Interviewer: How does a nanobody grip a surface where greasy side chains lie among charged ones? That is the problem posed by this site on the addiction module toxin RelE, from an unclassified Chloroflexota.

Target, possibly a single domain: MSYNIKISRKAEKEIAHLPSKIRRQVVEKILSLENNPYSQDIKQLKGEKDAYRVDSGEYRILFYLDNQVKEVTIFRVKHRRDVYRNL

Starting nanobody: EVQLVESGGGLVQAGESLRLSCAASGSLSSFWLVGWYRQPPGKQREGVAAITIQGVILYAESVKGRFAISKANAKNTVYLQMNSLRPEDTAVYYCKVSNNVGSYWGQGTQVTVSS

Predicted complex (target, then binder):
């Protein structure tokens, strides 16, 4: 395993409020980042240094990626419609 | 700063069971992830089972229905019950915990399943 994953308290709460099946799928996607955070489906966020997103169904998992210390920090988990509404 | 000590590994025959334990020096309730990983001979370390703080329990497909992860927060201990063991389950088994500071690994315990 190449990367350590941290989750912010806000993202923890967002995950906890997901419906059970969706919560499982999101957690599976988050853990998949341990081996390969540069999968085809990650995308860098505009206006954020070292911030990325990856999708699990209709939900976006937003994270910081620090390659020097091999860390992924999940900071938000939001429905993809809602990501743009909080701008 | 968190120390993890695995125990319960050993040599068993195919079809037998083992129970692994992982004692943590810190409170398990402070970790968003507690889990078991394994490294088979000559292969990459892979996830086996995990419990998250949201109560999600995950298993690798190869162990579903045979392995069960649990934790006892009062004892700061994570368990892995391994039933119906197969030769392909042979690996060094590691426990891991993660919080918002970092990830912490045990030194590993060897499990060998002979046919």
């Amino acid at each position: 395993m190449s990367y350590n994953i941290k989750i912010s308290r806000k993202a923890e709460k967002e995950i906890a409020h997901l419906p059970s099946k969706i919560r499982r799928q999101v957690v599976e996607k988050i853990l998949s980042l341990e081996n390969n955070p540069y999968s085809q489906d990650i995308k860098q966020l505009k206006g954020e240094k070292d911030a990325y997103r990856v999708d699990s169904g209709e939900y976006r998992i937003l994270f910081y990626l620090d390659n020097q210390v091999k860390e992924v920090t999940i900071f938000r988990v939001k429905h993809r419609r809602d990501v743009y509404r909080n701008l | 700063e968190v120390q993890l000590v695995e125990s319960g590994g050993g040599l068993v025959q195919a079809g037998e069971s083992l129970r692994l334990s992982c004692a943590a020096s810190g409170s398990l309730s402070s970790f968003w992830l507690v889990g078991w990983y394994r490294q088979p001979p000559g292969k990459q370390r892979e996830g086996v089972a995990a419990i998250t703080i949201q109560g999600v329990i995950l298993y690798a497909e190869s162990v579903k229905g045979r392995f069960a992860i649990s934790k006892a927060n009062a004892k700061n201990t994570v368990y892995l019950q391994m039933n119906s063991l197969r030769p392909e389950d042979t690996a060094v088994y590691y426990c891991k915990v993660s919080n918002n500071v970092g990830s912490y690994w045990g030194q590993g315990t060897q499990v060998t399943v002979s046919s």

Designer: It has to cover nonpolar patches while leaving the charges water or partners. Every structure and binding effect here is a prediction, presumably reasonable but never measured. Numbering is sequential along each chain. Changes are always in the nanobody, and the residues they touch are RelE's. Each variant is compared with the parent, the best design so far.

Interviewer: In CDR2, I53 rests against E12, and the backbone of I57 hydrogen-bonds to R24. What do I53Y and I57K do?

Designer: Computed binding goes down sharply, and no reliable pose emerges. A bulky ring may fit poorly, or lysine may be repelled by nearby arginines.

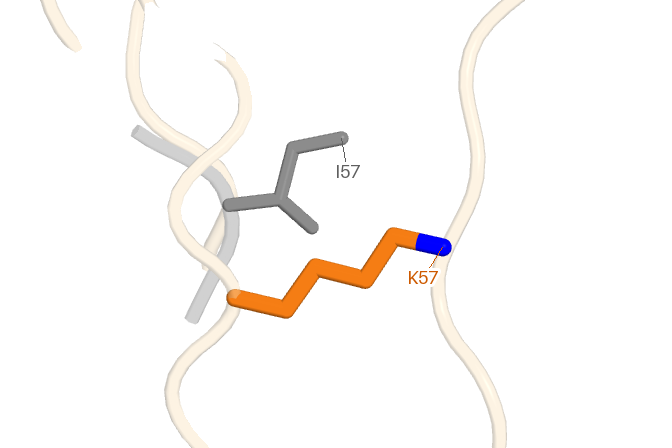
I57K, with no target residue near enough to draw; close-ups show old side chains gray, new ones orange and target residues blue. Each close-up shows one of several predicted models, with close polar atoms joined by dashes; only those that persist from model to model count as bonds in the text.

Interviewer: And I53P with L58F, where the CDR2 leucine lies against R24 and E28?

Designer: Again computed binding goes far down, with the placement uncertain. Proline could distort the loop, and phenylalanine could crowd the target's helix.

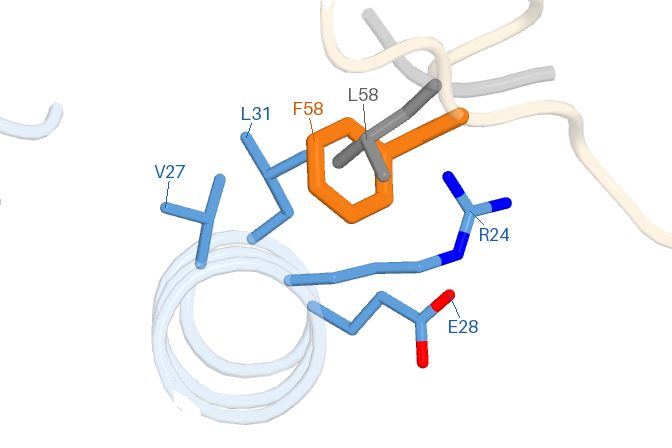
L58F beside target R24, V27, E28 and L31.

Interviewer: L33 in CDR1 touches L31, and S103 in CDR3 touches N4. What about L33I and S103N, plus I53L and L58M?

Designer: Computed binding drops steeply, leaving no trustworthy pose. These changes largely preserve chemical character, so shape may matter.

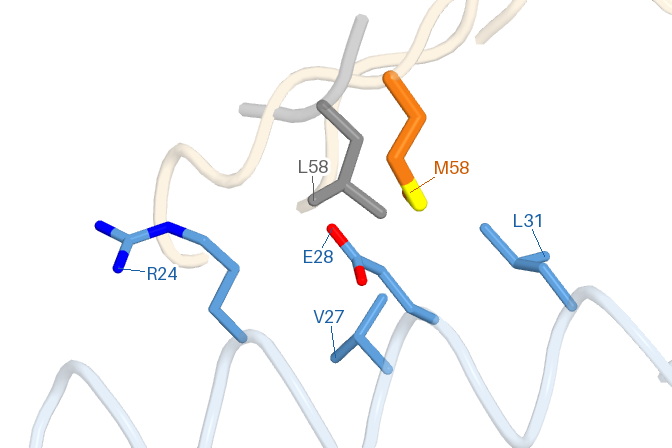
L58M with target R24, V27, E28 and L31.

Interviewer: Q54 in CDR2 hydrogen-bonds to E12's backbone and touches I15, A16 and R23. N100 in CDR3 grazes K6 and I7. How do Q54M and N100S fare?

Designer: Computed binding goes up, and both carry forward. M54 lies on A16 and R23, I53 gains I15 and A16, and S100 also brushes R9. Nonpolar cover of this helical patch may outweigh the losses: Q54's hydrogen bond, W32's to the I5 backbone, and the packing of V56 on V27 and S103 on N4.

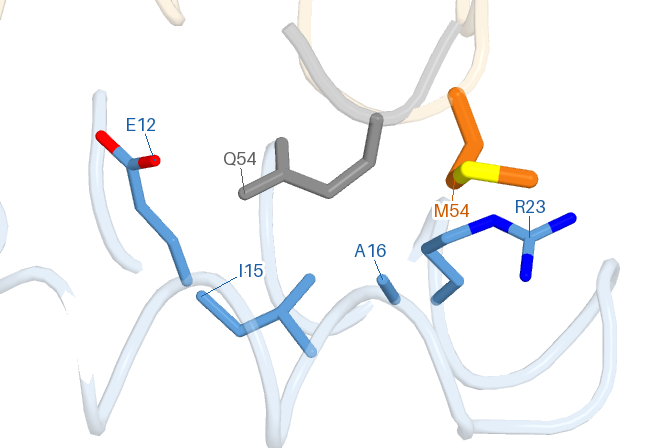
Q54M among target E12, I15, A16 and R23.

Interviewer: Now I53 covers I15 and A16, V56 touches R23 and R24, and I57 and L58 keep their original partners. What of I53R, V56I, I57V and L58V?

Designer: Computed binding holds about level, so the parent stays. R53 forms a salt bridge with E12, and I56 and V58 reach V27. But V57 lacks the bond to R24, and W32 leaves L31. Gains and losses plausibly cancel.

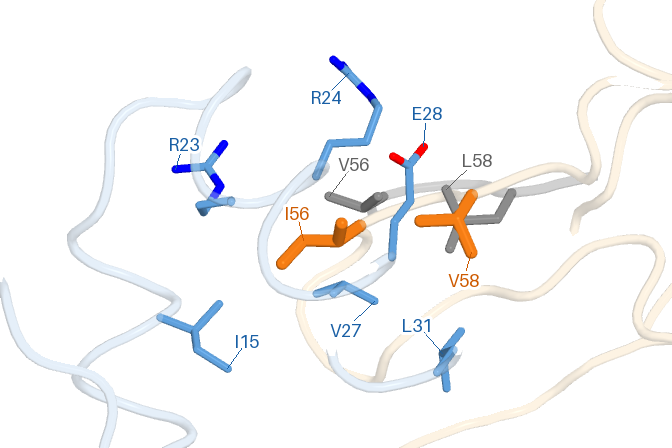
L58V and V56I near target I15, R23, R24, V27, E28 and L31.

Interviewer: Suppose V56, against R23 and R24, and S100, skimming K6, I7 and R9, become aromatic with V56Y and S100W?

Designer: Down goes computed binding, a long way, without a dependable pose. Either ring might be too large.

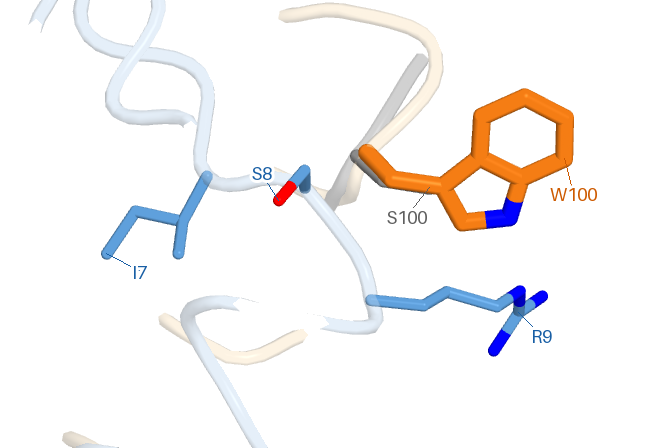
S100W beside target I7, S8 and R9.

Interviewer: W32 in CDR1 covers I5, I7 and L31. What if W32Y accompanies V56I?

Designer: Computed binding falls heavily, and the docking is unresolved. V56I appeared in the level variant, so suspicion falls on tyrosine, which offers less nonpolar surface than tryptophan.

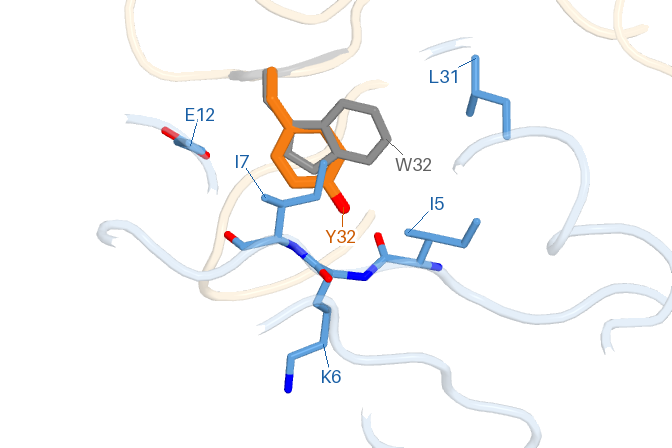
W32Y, overlaid on the parent's pose, with target I5, K6, I7, E12 and L31.

Interviewer: T52 in CDR2 touches V27, while V56 meets R23 and R24. What happens with T52V and V56T?

Designer: Computed binding goes up, giving a new parent. V52 stays on V27, and T56 hydrogen-bonds to R23 while resting on R24. The shapes hardly differ, but the hydroxyl moves from a greasy neighbour to a charged one, which likely suits both positions.

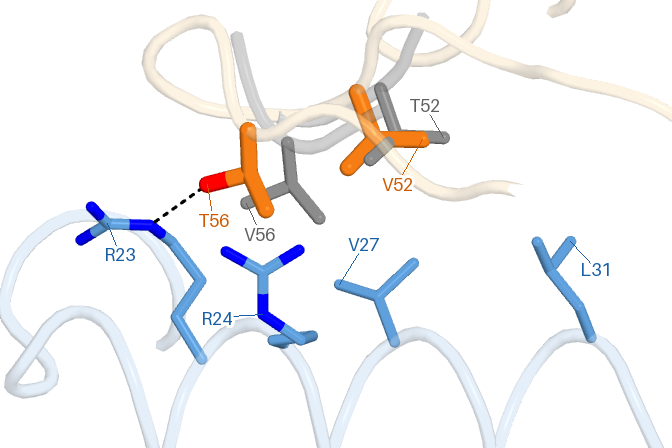
V56T and T52V with target R23, R24, V27 and L31.

Interviewer: How about S30D, L33D, N99R and G102A? S30 in CDR1 has no steady partner and L33 touches L31. In CDR3, N99 grazes K6, and G102 grazes N4 and K6.

Designer: There is a large fall in computed binding, and no credible pose. Aspartate against leucine, or arginine near lysine, could be costly.

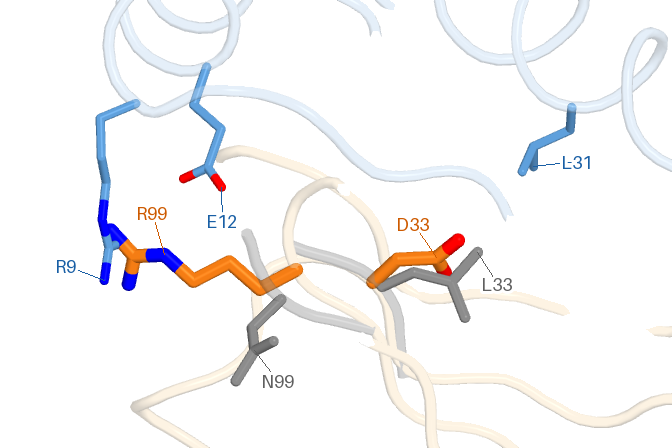
N99R and L33D, overlaid on the parent's pose, with target R9, E12 and L31.

Interviewer: L33 sits on L31, and I53 currently spans E12, I15 and A16. What do L33I and I53V give?

Designer: Computed binding goes down a lot. I33 still touches L31, and V53 keeps I15 and A16 but misses E12. So small a difference hardly explains the drop.

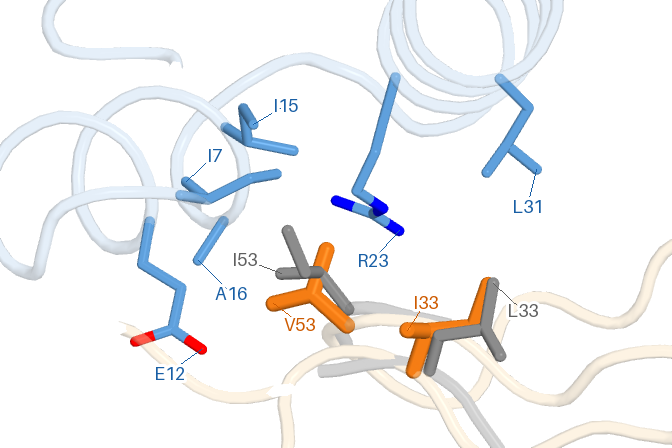
I53V and L33I with target I7, E12, I15, A16, R23 and L31.

Interviewer: Take V52S, I57L, L58F and G102L. V52 touches V27, I57's backbone binds R24, L58 meets R24 and E28, and G102 skims N4 and K6.

Designer: Computed binding plunges, and the pose is in doubt. Serine returns a hydroxyl to V27's neighbourhood, though the added bulk elsewhere could equally be responsible.

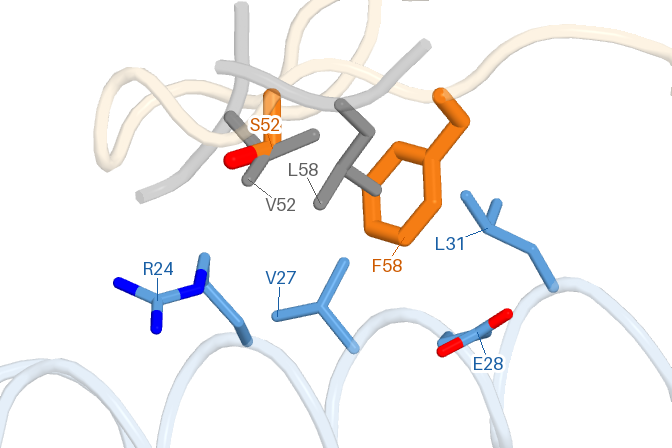
L58F and V52S near target R24, V27, E28 and L31.

Interviewer: F31 in CDR1 and G55 in CDR2 lack steady contacts, while S98 and N99 in CDR3 just brush I5 and K6, respectively. What about F31Y, G55D, S98A and N99S?

Designer: Up goes computed binding, and all four join the parent. Y31, D55 and A98 have no steady partners, S99 grazes K6 and I7, and L58 gains V27. The contacts explain little. Perhaps the loops settle better, or D55 complements the arginine-rich helix from a distance.

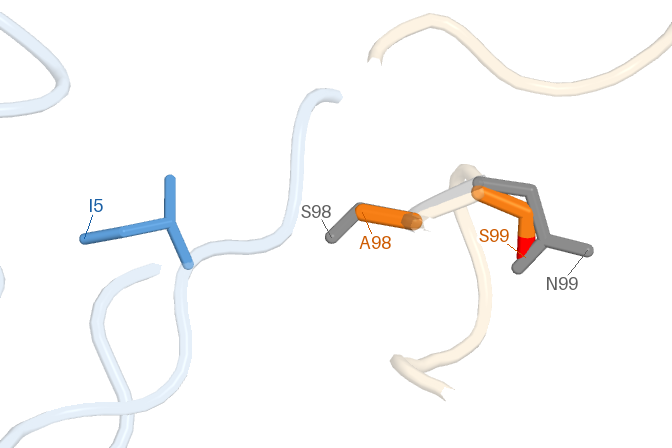
N99S and S98A with target I5.

Interviewer: T56 bonds to R23 and touches R24, and L58 spans R24, V27 and E28. How do T56W and L58R do?

Designer: Computed binding goes down. W56 covers R24, V27 and E28, while R58 makes a salt bridge with E28 and touches L31. But the R23 bond disappears, W32 and I53 leave E12, and L33 leaves L31. The larger residues may displace their neighbours.

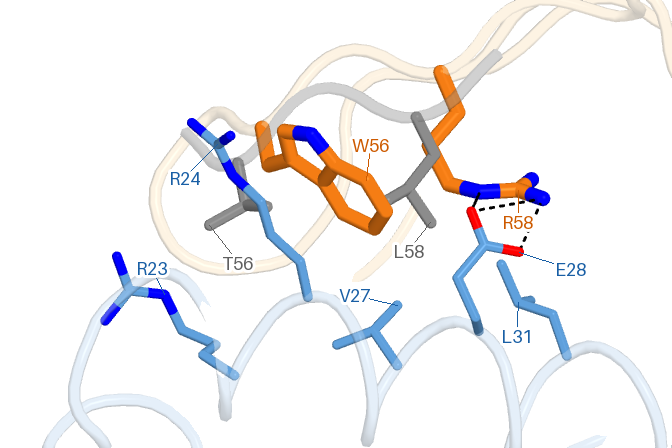
L58R and T56W against target R23, R24, V27, E28 and L31.

Interviewer: And I53L with S103M? I53 covers E12, I15 and A16, while S103 is only lightly against N4 and I5.

Designer: Computed binding goes down markedly. L53 keeps E12 and I15 but loses A16, and M103 settles on N4. W32 loses E12, and the framework's Y37 loses its hydrogen bond and packing with E34, suggesting a shift across the interface.

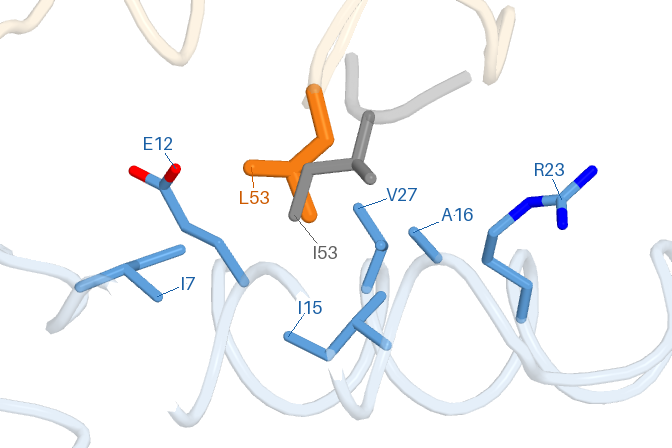
I53L with target I7, E12, I15, A16, R23 and V27.

Interviewer: M54 lies on A16 and R23, which also bonds to T56. What follows from M54A and T56V?

Designer: The variant takes computed binding down. A54 touches only R23, and V56 meets R23, R24 and V27 without a hydrogen bond. S100 gains S8, but packing is lost for L33 on L31, Y37 on E34 and L58 on V27. Both the shorter reach and the missing hydroxyl may contribute.

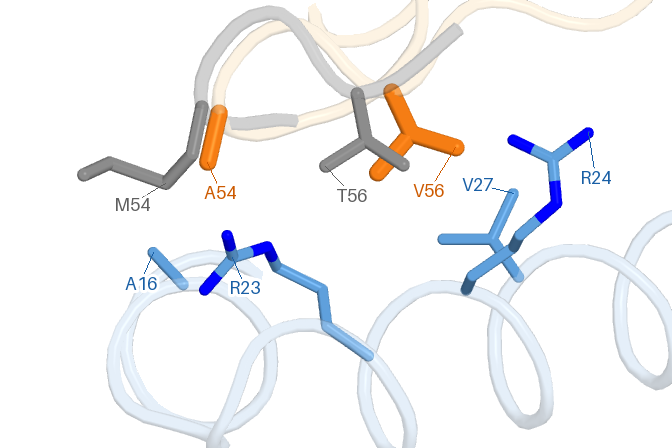
T56V and M54A near target A16, R23, R24 and V27.

Interviewer: Consider W32L, T56L, L58H and K96N. W32 covers I5, I7, E12 and L31, T56 bonds to R23, L58 spans R24, V27 and E28, and K96 in CDR3 forms a salt bridge with E34.

Designer: Computed binding goes far down, with no convincing pose. Losing the broad ring, the hydroxyl and the charge together probably removes too much support.

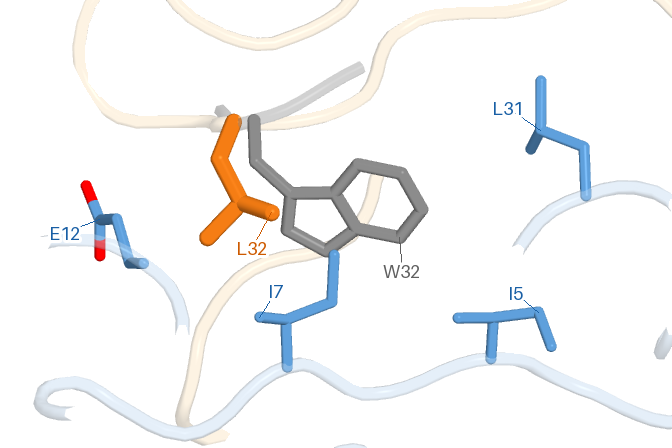
W32L with target I5, I7, E12 and L31.

Interviewer: What about L33S, L58F, S99L and V101I? L33 touches L31, L58 is as before, and in CDR3, S99 brushes K6 and I7 while V101 brushes K6.

Designer: Computed binding sinks substantially. F58 adds L31 to the leucine's contacts and I101 still grazes K6, but S33 and L99 have no steady partners, and T56 loses its R23 bond. The ring's extra reach apparently cannot compensate.

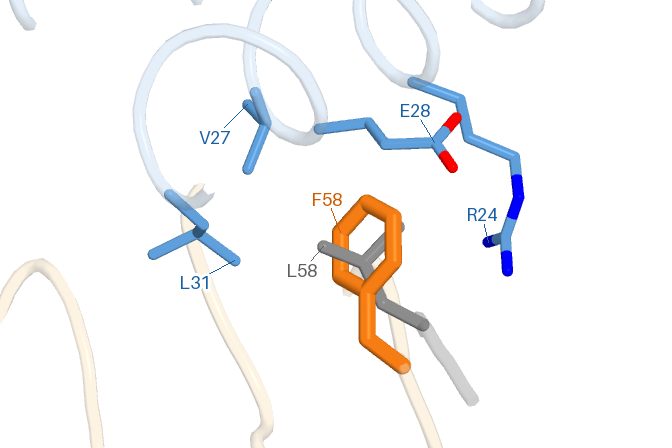
L58F among target R24, V27, E28 and L31.

Interviewer: Which design is best overall?

Designer: The one carrying F31Y, T52V, Q54M, G55D, V56T, S98A, N99S and N100S. Its computed binding is far above the start's, with a confidently predicted interface.

Final sequence: EVQLVESGGGLVQAGESLRLSCAASGSLSSYWLVGWYRQPPGKQREGVAAIVIMDTILYAESVKGRFAISKANAKNTVYLQMNSLRPEDTAVYYCKVASSVGSYWGQGTQVTVSS

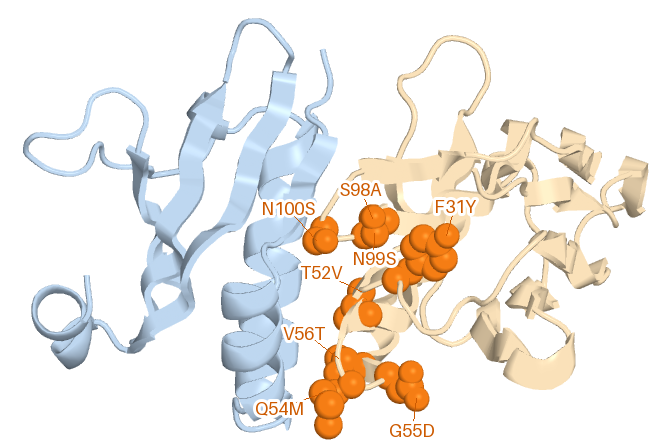
The final complex, with target pale blue, binder pale orange and side chains differing from the start as orange spheres.

Interviewer: What does this target want from a binder?

Designer: The predictions favor nonpolar cover with well-placed polar partners. In CDR1, that means broad W32 over target I5, I7, E12 and L31, with L33 also on L31. In CDR2, they favor V52 on V27, I53 and M54 around A16, and medium-sized L58 across R24, V27 and E28. The polar links run from T56's hydroxyl to R23, from I57's backbone to R24, and from Y37 and K96 to E34.

Changes always came in groups, so individual preferences are inferences. Still, the predictions argue against shrinking W32, replacing L33, putting rings at 53, 56 or 58, or enlarging the CDR3 residues that skim the target. Even similar nonpolar residues may not be interchangeable, and a new salt bridge need not repay the contacts lost around it.